The target was a Bacillales protein containing a domain of the LigA subunit of extradiol ring-cleavage dioxygenase LigAB. The site, approached by an antibody Fv, spanned several helices and a short loop.

Target sequence, possibly one domain of the protein: MNGYRINKFLFHLSQREEHQLLFLQGDANLFDDYDLEPEEREAILQCSVTRLHQEGVHPLLLMHLSLIHRMDIRELYRQGI

Starting Fv: VH: EVQLVESGGGLIQPGGSLRLSCVVSGFYIIIVDMSWIRQAPGKGLEWVSVIESGGTTKYADSVKGRFTISRDSSQNTLYLQMNSLRAEDTAVYYCARLTGGKPAWGQGTLVTVSS VL: DIQMTQSPSPLSASVGDRVTITCQASQDISNYLNWYQQKPGKAPKLLIHDATSLQAGVPSRFSGSGSGTDFTFTISSLQPEDIATYYCQQSYDSRATFGGGTKVEIK

Structure prediction before any mutation:
């Protein structure tokens, strides 16, 4: 796994509501744009925080991933994204 | 591009079993709710089952105890195991993503239960 | 389960007519309601999501309104290609239930 690419993906995910919407839709192109490998995508999609932390992912970004993973996608749509 | 492709339908006698598959491309099913919807010939759309992103499963009363929804995240594939089939289960079965404001549907697979 | 009552069914109208279809939910579902068009042998096609939001690529003659329990779908000027069955579907609950459908025919 490549911690740099994962941190970049998660940083943008934490900052960009349009990325959060695409993530919660499971959109494969979102992951393709960051050249993430299948094992990296699996870890992110399953919110495997222990594994991601071992690969050098910043703890703050893991906290944000956990929160985003629990969001209701319908709430993002109501906010006008 | 988003694509859902159902398979596994066919002709079966009452009391028989079938397993339906839905292969998904364009999105990852593990993070969304995935549903089976059916439509009997000349009838309306009927919700059958859902597996929620968190893994919780729910069933229509008419199929509870006979049908089992499941998924395989590594193959990005949704399943419906149908047991103890009855004539009233005859329908086109669709897999669908119905949450998130952008529903997506497969083309359907026909299940015919007839003696 | 949330019951969806759809009317009329069926409906006959002339080309150019304004067509109105209603859907009533058995409980408050906010704006979590979708409208679909289905032609024979095809999967349902999404026209309107979240009660009023027109799906990209759908002609502007289609519109939706309402919230809570009472929802309306309108075709402002019926075209021959609009011959189809229309369904409402609540997306409030993961147990997605559908209205009974409205078959729209040309007189």
């Amino acid at each position: 796994m490549n911690g740099y690419r994962i941190n970049k993906f998660l940083f943008h995910l934490s900052q960009r509501e349009e990325h959060q919407l695409l993530f919660l839709q499971g959109d494969a192109n979102l992951f393709d744009d960051y050249d993430l490998e299948p094992e990296e995508r699996e870890a992110i999609l399953q919110c495997s925080v222990t594994r991601l932390h071992q690969e050098g992912v910043h703890p703050l970004l893991l906290m944000h991933l956990s929160l985003i993973h629990r969001m209701d996608i319908r709430e993002l749509y109501r906010q006008g994204i | 591009e988003v694509q859902l492709v159902e398979s596994g339908g066919g002709l079966i006698q009452p009391g028989g079993s079938l397993r339906l598959s839905c292969v998904v491309s364009g999105f990852y099913i593990i993070i969304v709710d995935m549903s089976w919807i059916r439509q009997a010939p000349g009838k309306g759309l009927e919700w059958v089952s859902v597996i929620e992103s968190g893994g919780t499963t729910k069933y229509a009363d008419s199929v509870k105890g006979r049908f089992t929804i499941s998924r395989d995240s590594s193959q990005n594939t949704l399943y419906l195991q149908m047991n103890s089939l009855r004539a009233e289960d005859t329908a086109v079965y669709y897999c669908a993503r119905l949450t998130g404001g952008k529903p997506a549907w497969g083309q359907g697979t026909l299940v015919t239960v007839s003696s | 389960d949330i019951q969806m009552t759809q009317s009329p069914s069926p409906l006959s109208a002339s080309v150019g007519d304004r067509v109105t279809i209603t859907c009533q939910a058995s409980q408050d579902i906010s704006n979590y309601l979708n409208w679909y068009q289905q032609k024979p042998g095809k999967a349902p096609k999404l026209l309107i999501h979240d009660a009023t939001s027109l799906q990209a690529g759908v002609p502007s003659r289609f519109s939706g309104s309402g919230s809570g329990t009472d929802f309306t779908f309108t075709i402002s000027s019926l075209q021959p290609e609009d011959i189809a069955t229309y369904y409402c579907q609540q997306s409030y609950d993961s147990r997605a239930t559908f209205g009974g459908g409205t078959k729209v025919e040309i007189k």

No binding measurements lie behind this account; every structure and outcome was predicted. Numbering is sequential along each chain. Binder residues are marked VH or VL, and unmarked residues are the target's.

At the start, CDR-H1 lay along the target loop, making backbone hydrogen bonds with Gly26 and Ala28. Its side chains covered a hydrophobic patch including Phe23, Phe31 and Leu45. CDR-H3 reached Gln25 and Tyr77, while VL met Arg74 and Arg78. Each variant was built on the best design so far, the incumbent, and compared with it.

Our calculations indicated that VH Val32Ile with VH Gly54Gln was roughly neutral toward complex formation. Isoleucine in CDR-H1 rested against Gln25 as valine had, and neither glycine nor glutamine in CDR-H2 made lasting contact. With no new partners, the added atoms apparently contributed little. The starting design remained the incumbent.

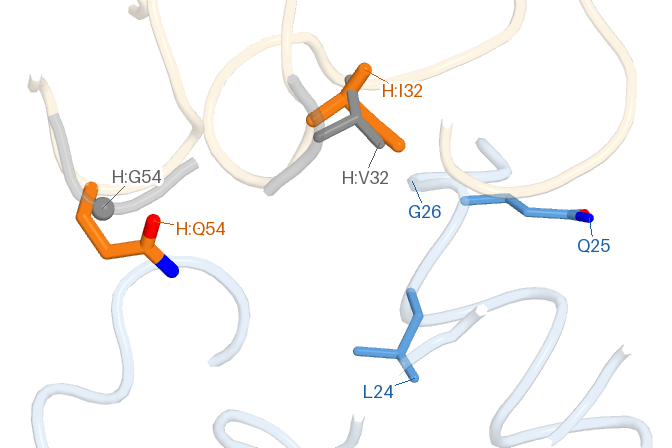
VH Val32Ile and VH Gly54Gln are shown with Leu24, Gln25 and Gly26, with old side chains gray, new ones orange and target residues blue. The close-ups each come from a single predicted structure, whose polar contacts are dashed; the description keeps to bonds found in a majority of the models.

When VH Ser53Arg and VL Tyr92Leu were modeled, the complex was stabilized. The short CDR-H2 serine had no steady partner, whereas arginine hydrogen-bonded to the backbone of His69. In CDR-L3, leucine kept tyrosine's bond to Arg74, which used the binder's backbone. Arginine's reach was the likelier explanation, although the changes were not separated. Both were carried forward.

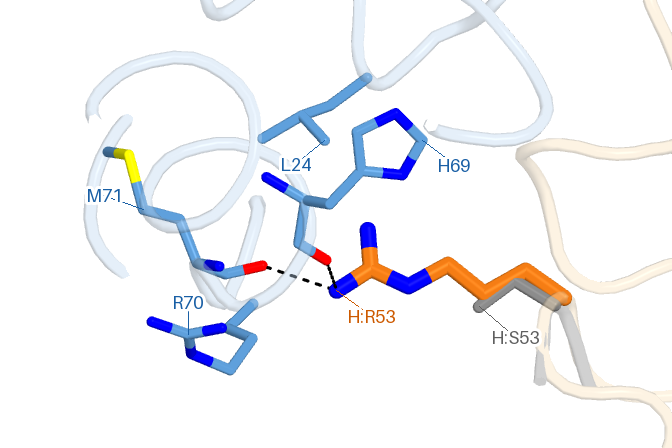
VH Ser53Arg is shown with Leu24, His69, Arg70 and Met71.

In this binder, VH Phe27Leu with VH Val32Phe was predicted to reduce binding sharply. The original phenylalanine had lain against Gly26 and the valine against Gln25, but the variant could not be placed reliably on the target. Losing one flat ring or crowding the loop with another could have been responsible. The incumbent stayed.

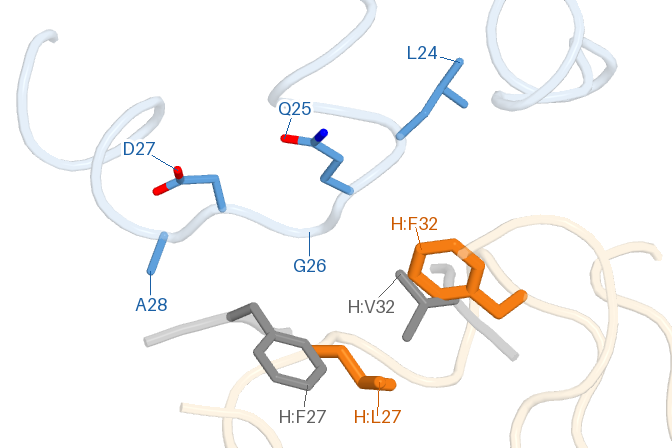
VH Phe27Leu and VH Val32Phe are shown with Leu24 through Ala28.

Our calculations indicated that VH Tyr28Met with VH Gly100Arg strongly disfavored complex formation. The CDR-H1 tyrosine had paired its backbone with Gly26, packed against Ala28, Phe31 and Leu45, and hydrogen-bonded to Arg41. The CDR-H3 glycine had bonded to Gln25 through its backbone. Methionine lacks both ring and hydroxyl, and arginine needs far more room than glycine, but no dependable structure emerged to show which mattered. Neither was kept.

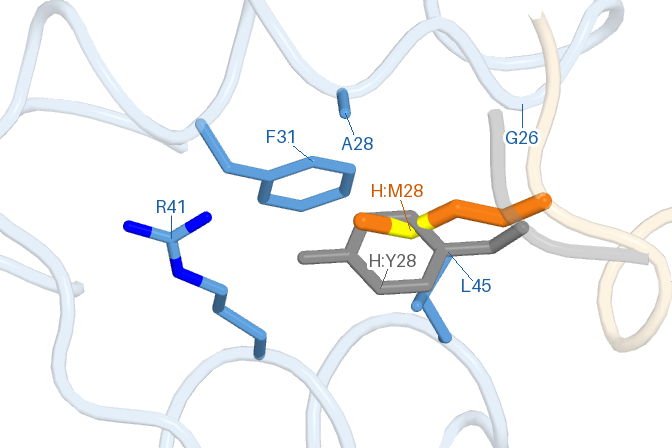
VH Tyr28Met is shown with Ala28, Phe31, Arg41 and Leu45.

When VH Gly26Asp and VH Tyr28Phe were modeled, the complex was greatly destabilized. Both CDR-H1 backbone bonds survived, phenylalanine retained the hydrophobic contacts, and VH Ile31 gained contact with His69. The bond to Arg41, however, was gone. This suggested an important role for the tyrosine hydroxyl, although aspartate's charge could also have been costly. The pair was dropped.

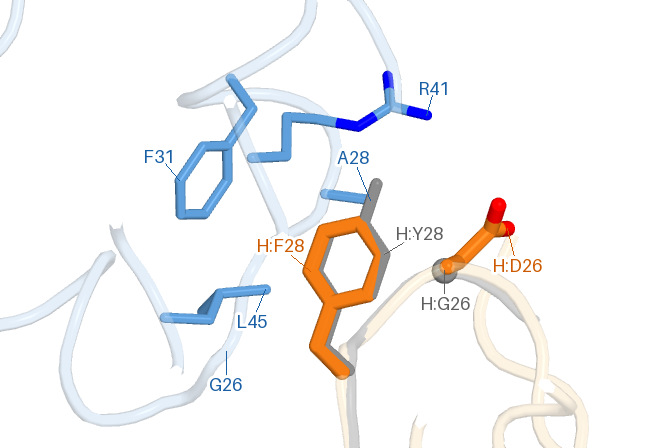
VH Gly26Asp and VH Tyr28Phe are shown with Ala28, Phe31, Arg41 and Leu45.

In this binder, VH Ile30Thr with VH Arg53Lys was predicted to reduce binding. Isoleucine in CDR-H1 had packed against Leu45, which the smaller, more polar threonine only grazed. Lysine preserved the bond to the His69 backbone, and both it and VH Ile31 now leaned on that residue. Poorer cover of Leu45 was one plausible cause, and the incumbent held.

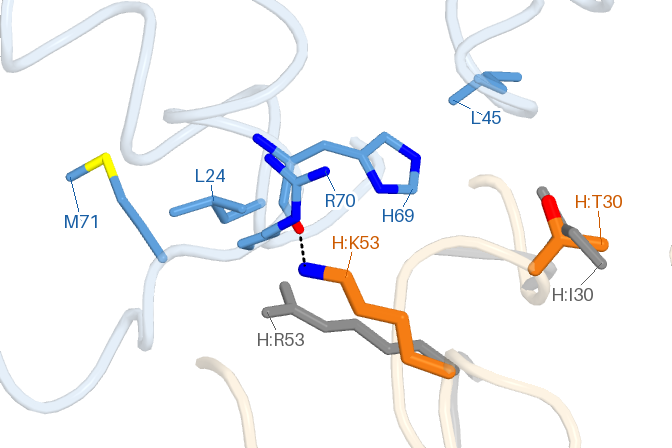
VH Ile30Thr and VH Arg53Lys are shown with Leu45, His69 and Met71.

Our calculations indicated that VH Val32Met disfavored complex formation. Methionine still touched Gln25, and VH Ile30 gained contact with Gln46. However, hydrogen bonds from VH Arg97 to the Gln25 backbone and from VL Tyr32 to Arg78 disappeared, as did the packing of VL His49 against Tyr77. The longer side chain may have shifted the whole Fv, and valine was retained.

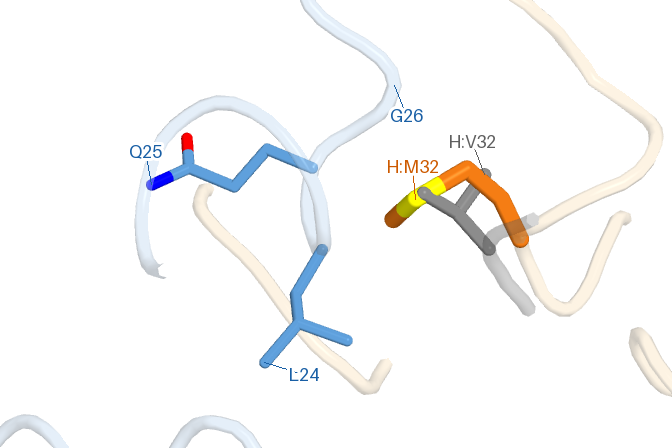
VH Val32Met is shown with Leu24, Gln25 and Gly26.

When VH Gly26Asn and VL Leu92Asn were modeled, the complex was stabilized. The two positions kept their backbone bonds, to Ala28 and Arg74 respectively, while VL Tyr32 stopped packing against Arg78. These contacts did not explain the gain. Both asparagines entered the incumbent.

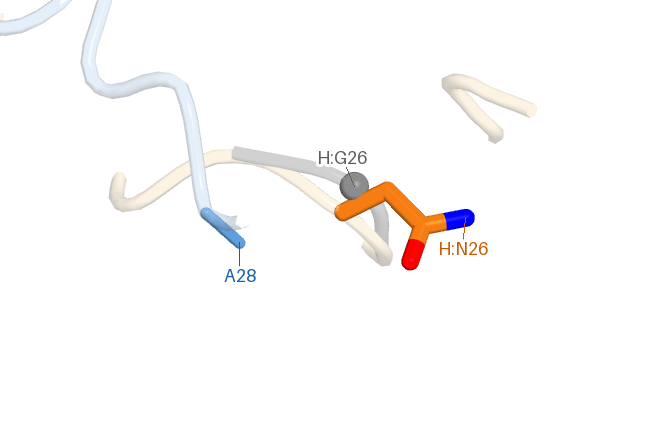
VH Gly26Asn is shown with Ala28.

In this binder, VH Tyr28Leu with VH Ile31Ser was predicted to weaken binding severely. The tyrosine had bridged the hydrophobic patch and Arg41, and the isoleucine had covered Phe23, Leu45 and His69. The variant's placement was uncertain, but leucine's side chain cannot hydrogen-bond and serine offers little nonpolar surface, so either could have loosened CDR-H1. Both were discarded.

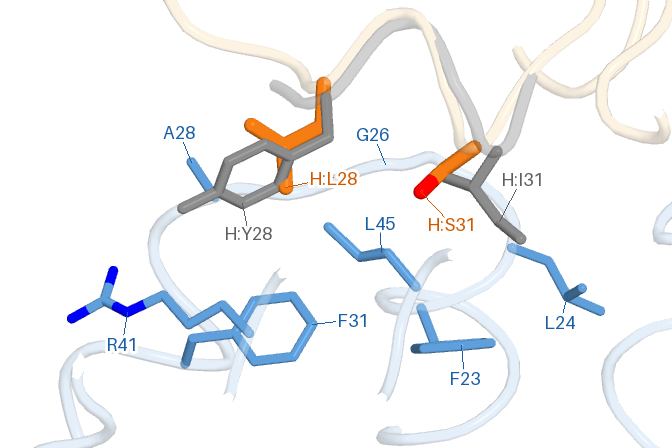
VH Tyr28Leu and VH Ile31Ser are shown with Phe23, Phe31, Arg41 and Leu45.

Our calculations indicated that VL Ser91Phe favored complex formation. The CDR-L3 serine had held Arg74 only through a backbone bond, which phenylalanine kept while also packing against that residue. An aromatic ring suits arginine's long chain and flat, charged tip, which probably accounted for the gain. Elsewhere, VH Arg53 traded a bond to the Met71 backbone for one to the His69 side chain, VH Lys102 replaced VH Gly100 in bonding to Gln25, VH Arg97 settled against Gln25, and VL His49 lost a bond to Tyr77. This variant became the incumbent.

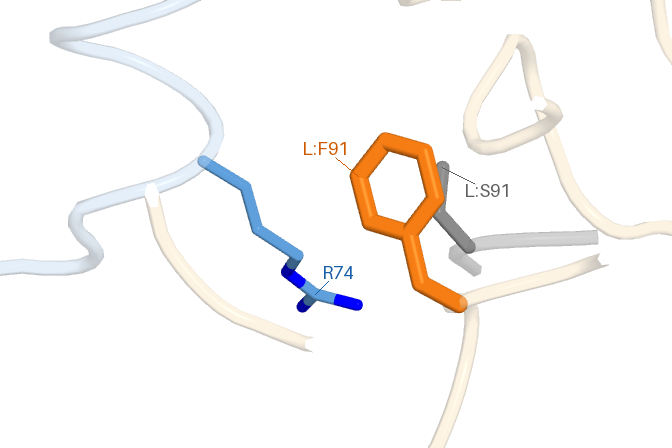
VL Ser91Phe is shown with Arg74.

When VH Tyr28Gly was modeled, the complex was greatly destabilized, and no reliable arrangement was found. Glycine left no side chain to cover Ala28, Phe31 and Leu45 or to reach Arg41, and probably made the loop more flexible. Because the change came alone, it gave the clearest evidence that this tyrosine served as an anchor. The incumbent was unchanged.

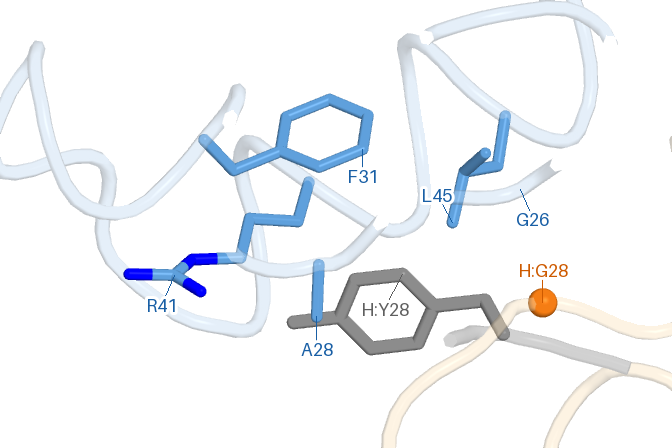
VH Tyr28Gly is shown with Ala28, Phe31, Arg41 and Leu45.

In this binder, VH Arg97His with VL Phe91Ala was predicted to reduce binding greatly. The CDR-H3 arginine had lain against Gln25 and bonded to its backbone, whereas the shorter histidine found no steady partner. Alanine kept the backbone bond to Arg74 but lost the ring's packing. VH Lys102 also released Gln25 and Tyr77. New contacts between VL Tyr32 and Arg78 apparently could not compensate, and the variant was set aside.

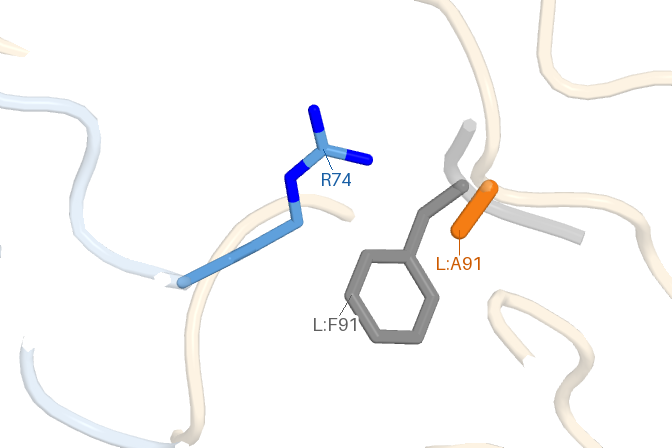
VL Phe91Ala is shown with Arg74.

Our calculations indicated that VH Ile31Val with VL Tyr32Gln strongly disfavored complex formation. Valine, one carbon smaller, still met Leu45 but no longer reached Phe23. In CDR-L1, glutamine stayed against Arg74 but lacked tyrosine's hydrogen bond to Glu75. Some contacts with Gln25 also lapsed. Weakening both chains' contacts at once may explain the size of the loss. Neither change was adopted.

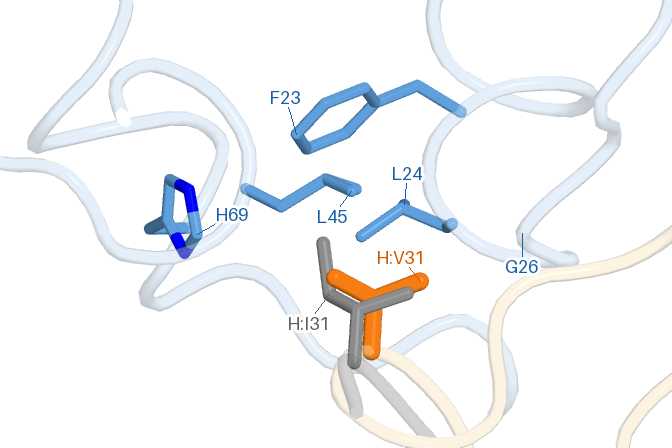
VH Ile31Val is shown with Phe23, Leu45 and His69.

When VH Arg97Asn and VH Gly100Tyr were modeled, the complex was destabilized. Tyrosine packed against Ile73 and Tyr77, where glycine had merely brushed Gln25 and Ile73, and VL gained bonds to Arg78. Asparagine, however, lost both of arginine's contacts with Gln25, and the bond from VH Lys102 went too. The hold on Gln25 seemed to matter more than the added packing, and the incumbent stayed.

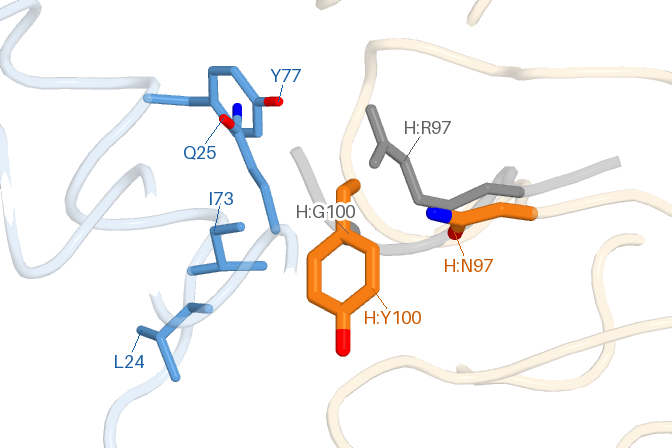
VH Arg97Asn and VH Gly100Tyr are shown with Gln25, Ile73 and Tyr77.

In this binder, VH Ile31Leu with VH Lys102Ile was predicted to reduce binding. Leucine kept Phe23 and Leu45 and additionally touched Gly26 and Phe31. The new CDR-H3 isoleucine preserved the backbone bond to Gln25 but gave up lysine's contact with Tyr77, a pairing that suits a long cationic side chain. VH Arg97 also stopped packing against Gln25, and VL Tyr32 lost its bond to Glu75. These losses may have outweighed leucine's wider contact, and the pair was not retained.

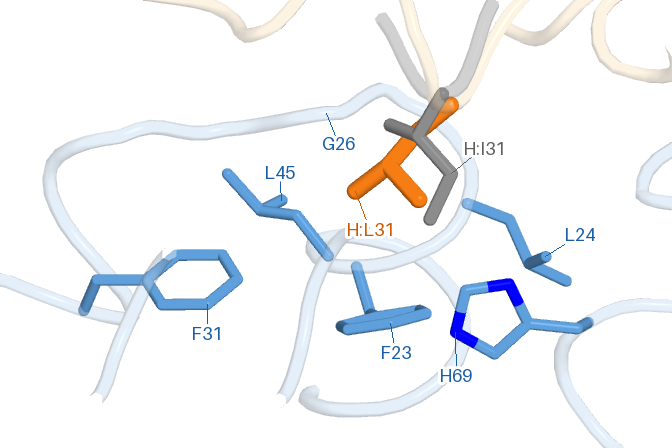
VH Ile31Leu is shown with Phe23, Gly26, Phe31 and Leu45.

Our calculations indicated that VH Asn26Ser with VH Ile30Val was about neutral toward complex formation. Serine maintained the backbone bond to Ala28, while valine only skimmed Leu45 and Gln46. Close packing from VH position 30 therefore appeared dispensable, so the earlier loss with threonine may have reflected its polarity or the accompanying lysine. The incumbent was kept.

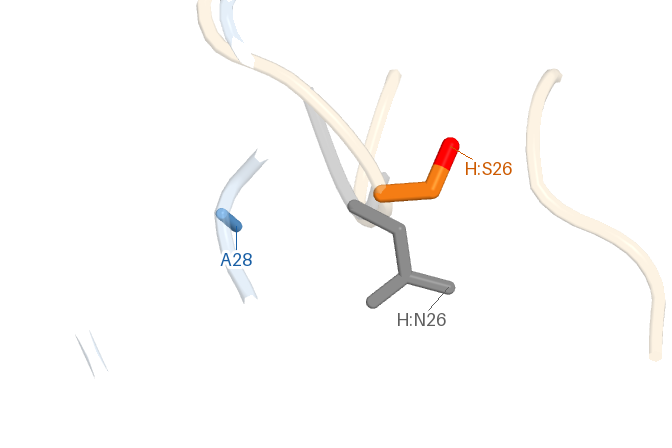
VH Asn26Ser is shown with Ala28.

The best design overall carried VH Gly26Asn, VH Ser53Arg, VL Ser91Phe and VL Tyr92Asn, the last by way of leucine. It was predicted to be far better than the start, with a confidently modeled interface.

Final Fv: VH: EVQLVESGGGLIQPGGSLRLSCVVSNFYIIIVDMSWIRQAPGKGLEWVSVIERGGTTKYADSVKGRFTISRDSSQNTLYLQMNSLRAEDTAVYYCARLTGGKPAWGQGTLVTVSS VL: DIQMTQSPSPLSASVGDRVTITCQASQDISNYLNWYQQKPGKAPKLLIHDATSLQAGVPSRFSGSGSGTDFTFTISSLQPEDIATYYCQQFNDSRATFGGGTKVEIK

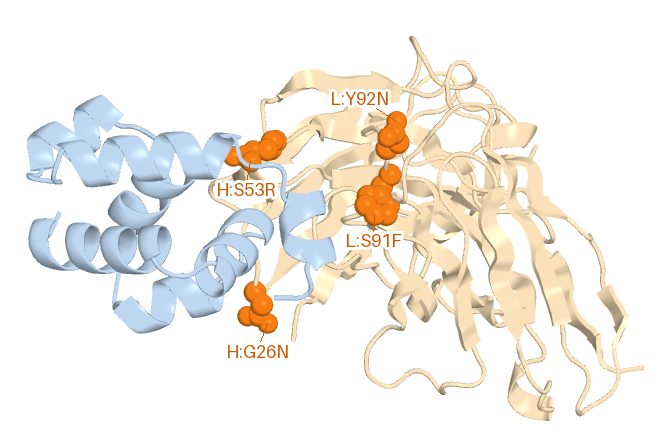
The final complex is shown with the target pale blue, the binder pale orange and side chains that differ from the start as orange spheres.

Against this target, the predictions favored a CDR-H1 paired backbone to backbone with Gly26 and Ala28, with VH Tyr28 supplying a ring for the hydrophobic patch and a hydroxyl for Arg41. They also favored a compact, branched side chain at VH position 32 and an aromatic one at VL position 91, against Arg74.

Paired changes gave less direct support to VH Phe27 against Gly26, VH Ile31 over Phe23 and Leu45, and VL Tyr32 beside Arg74 and Glu75. They likewise supported long, basic side chains: VH Arg53 for His69, VH Arg97 for Gln25 and VH Lys102 for Tyr77. VH position 26 and VL position 92 bonded through their backbones and accepted small, neutral polar residues. The predictions argued against replacing VH Tyr28, shortening VH Ile31 or VH Arg97, and placing a long or bulky side chain at VH position 32.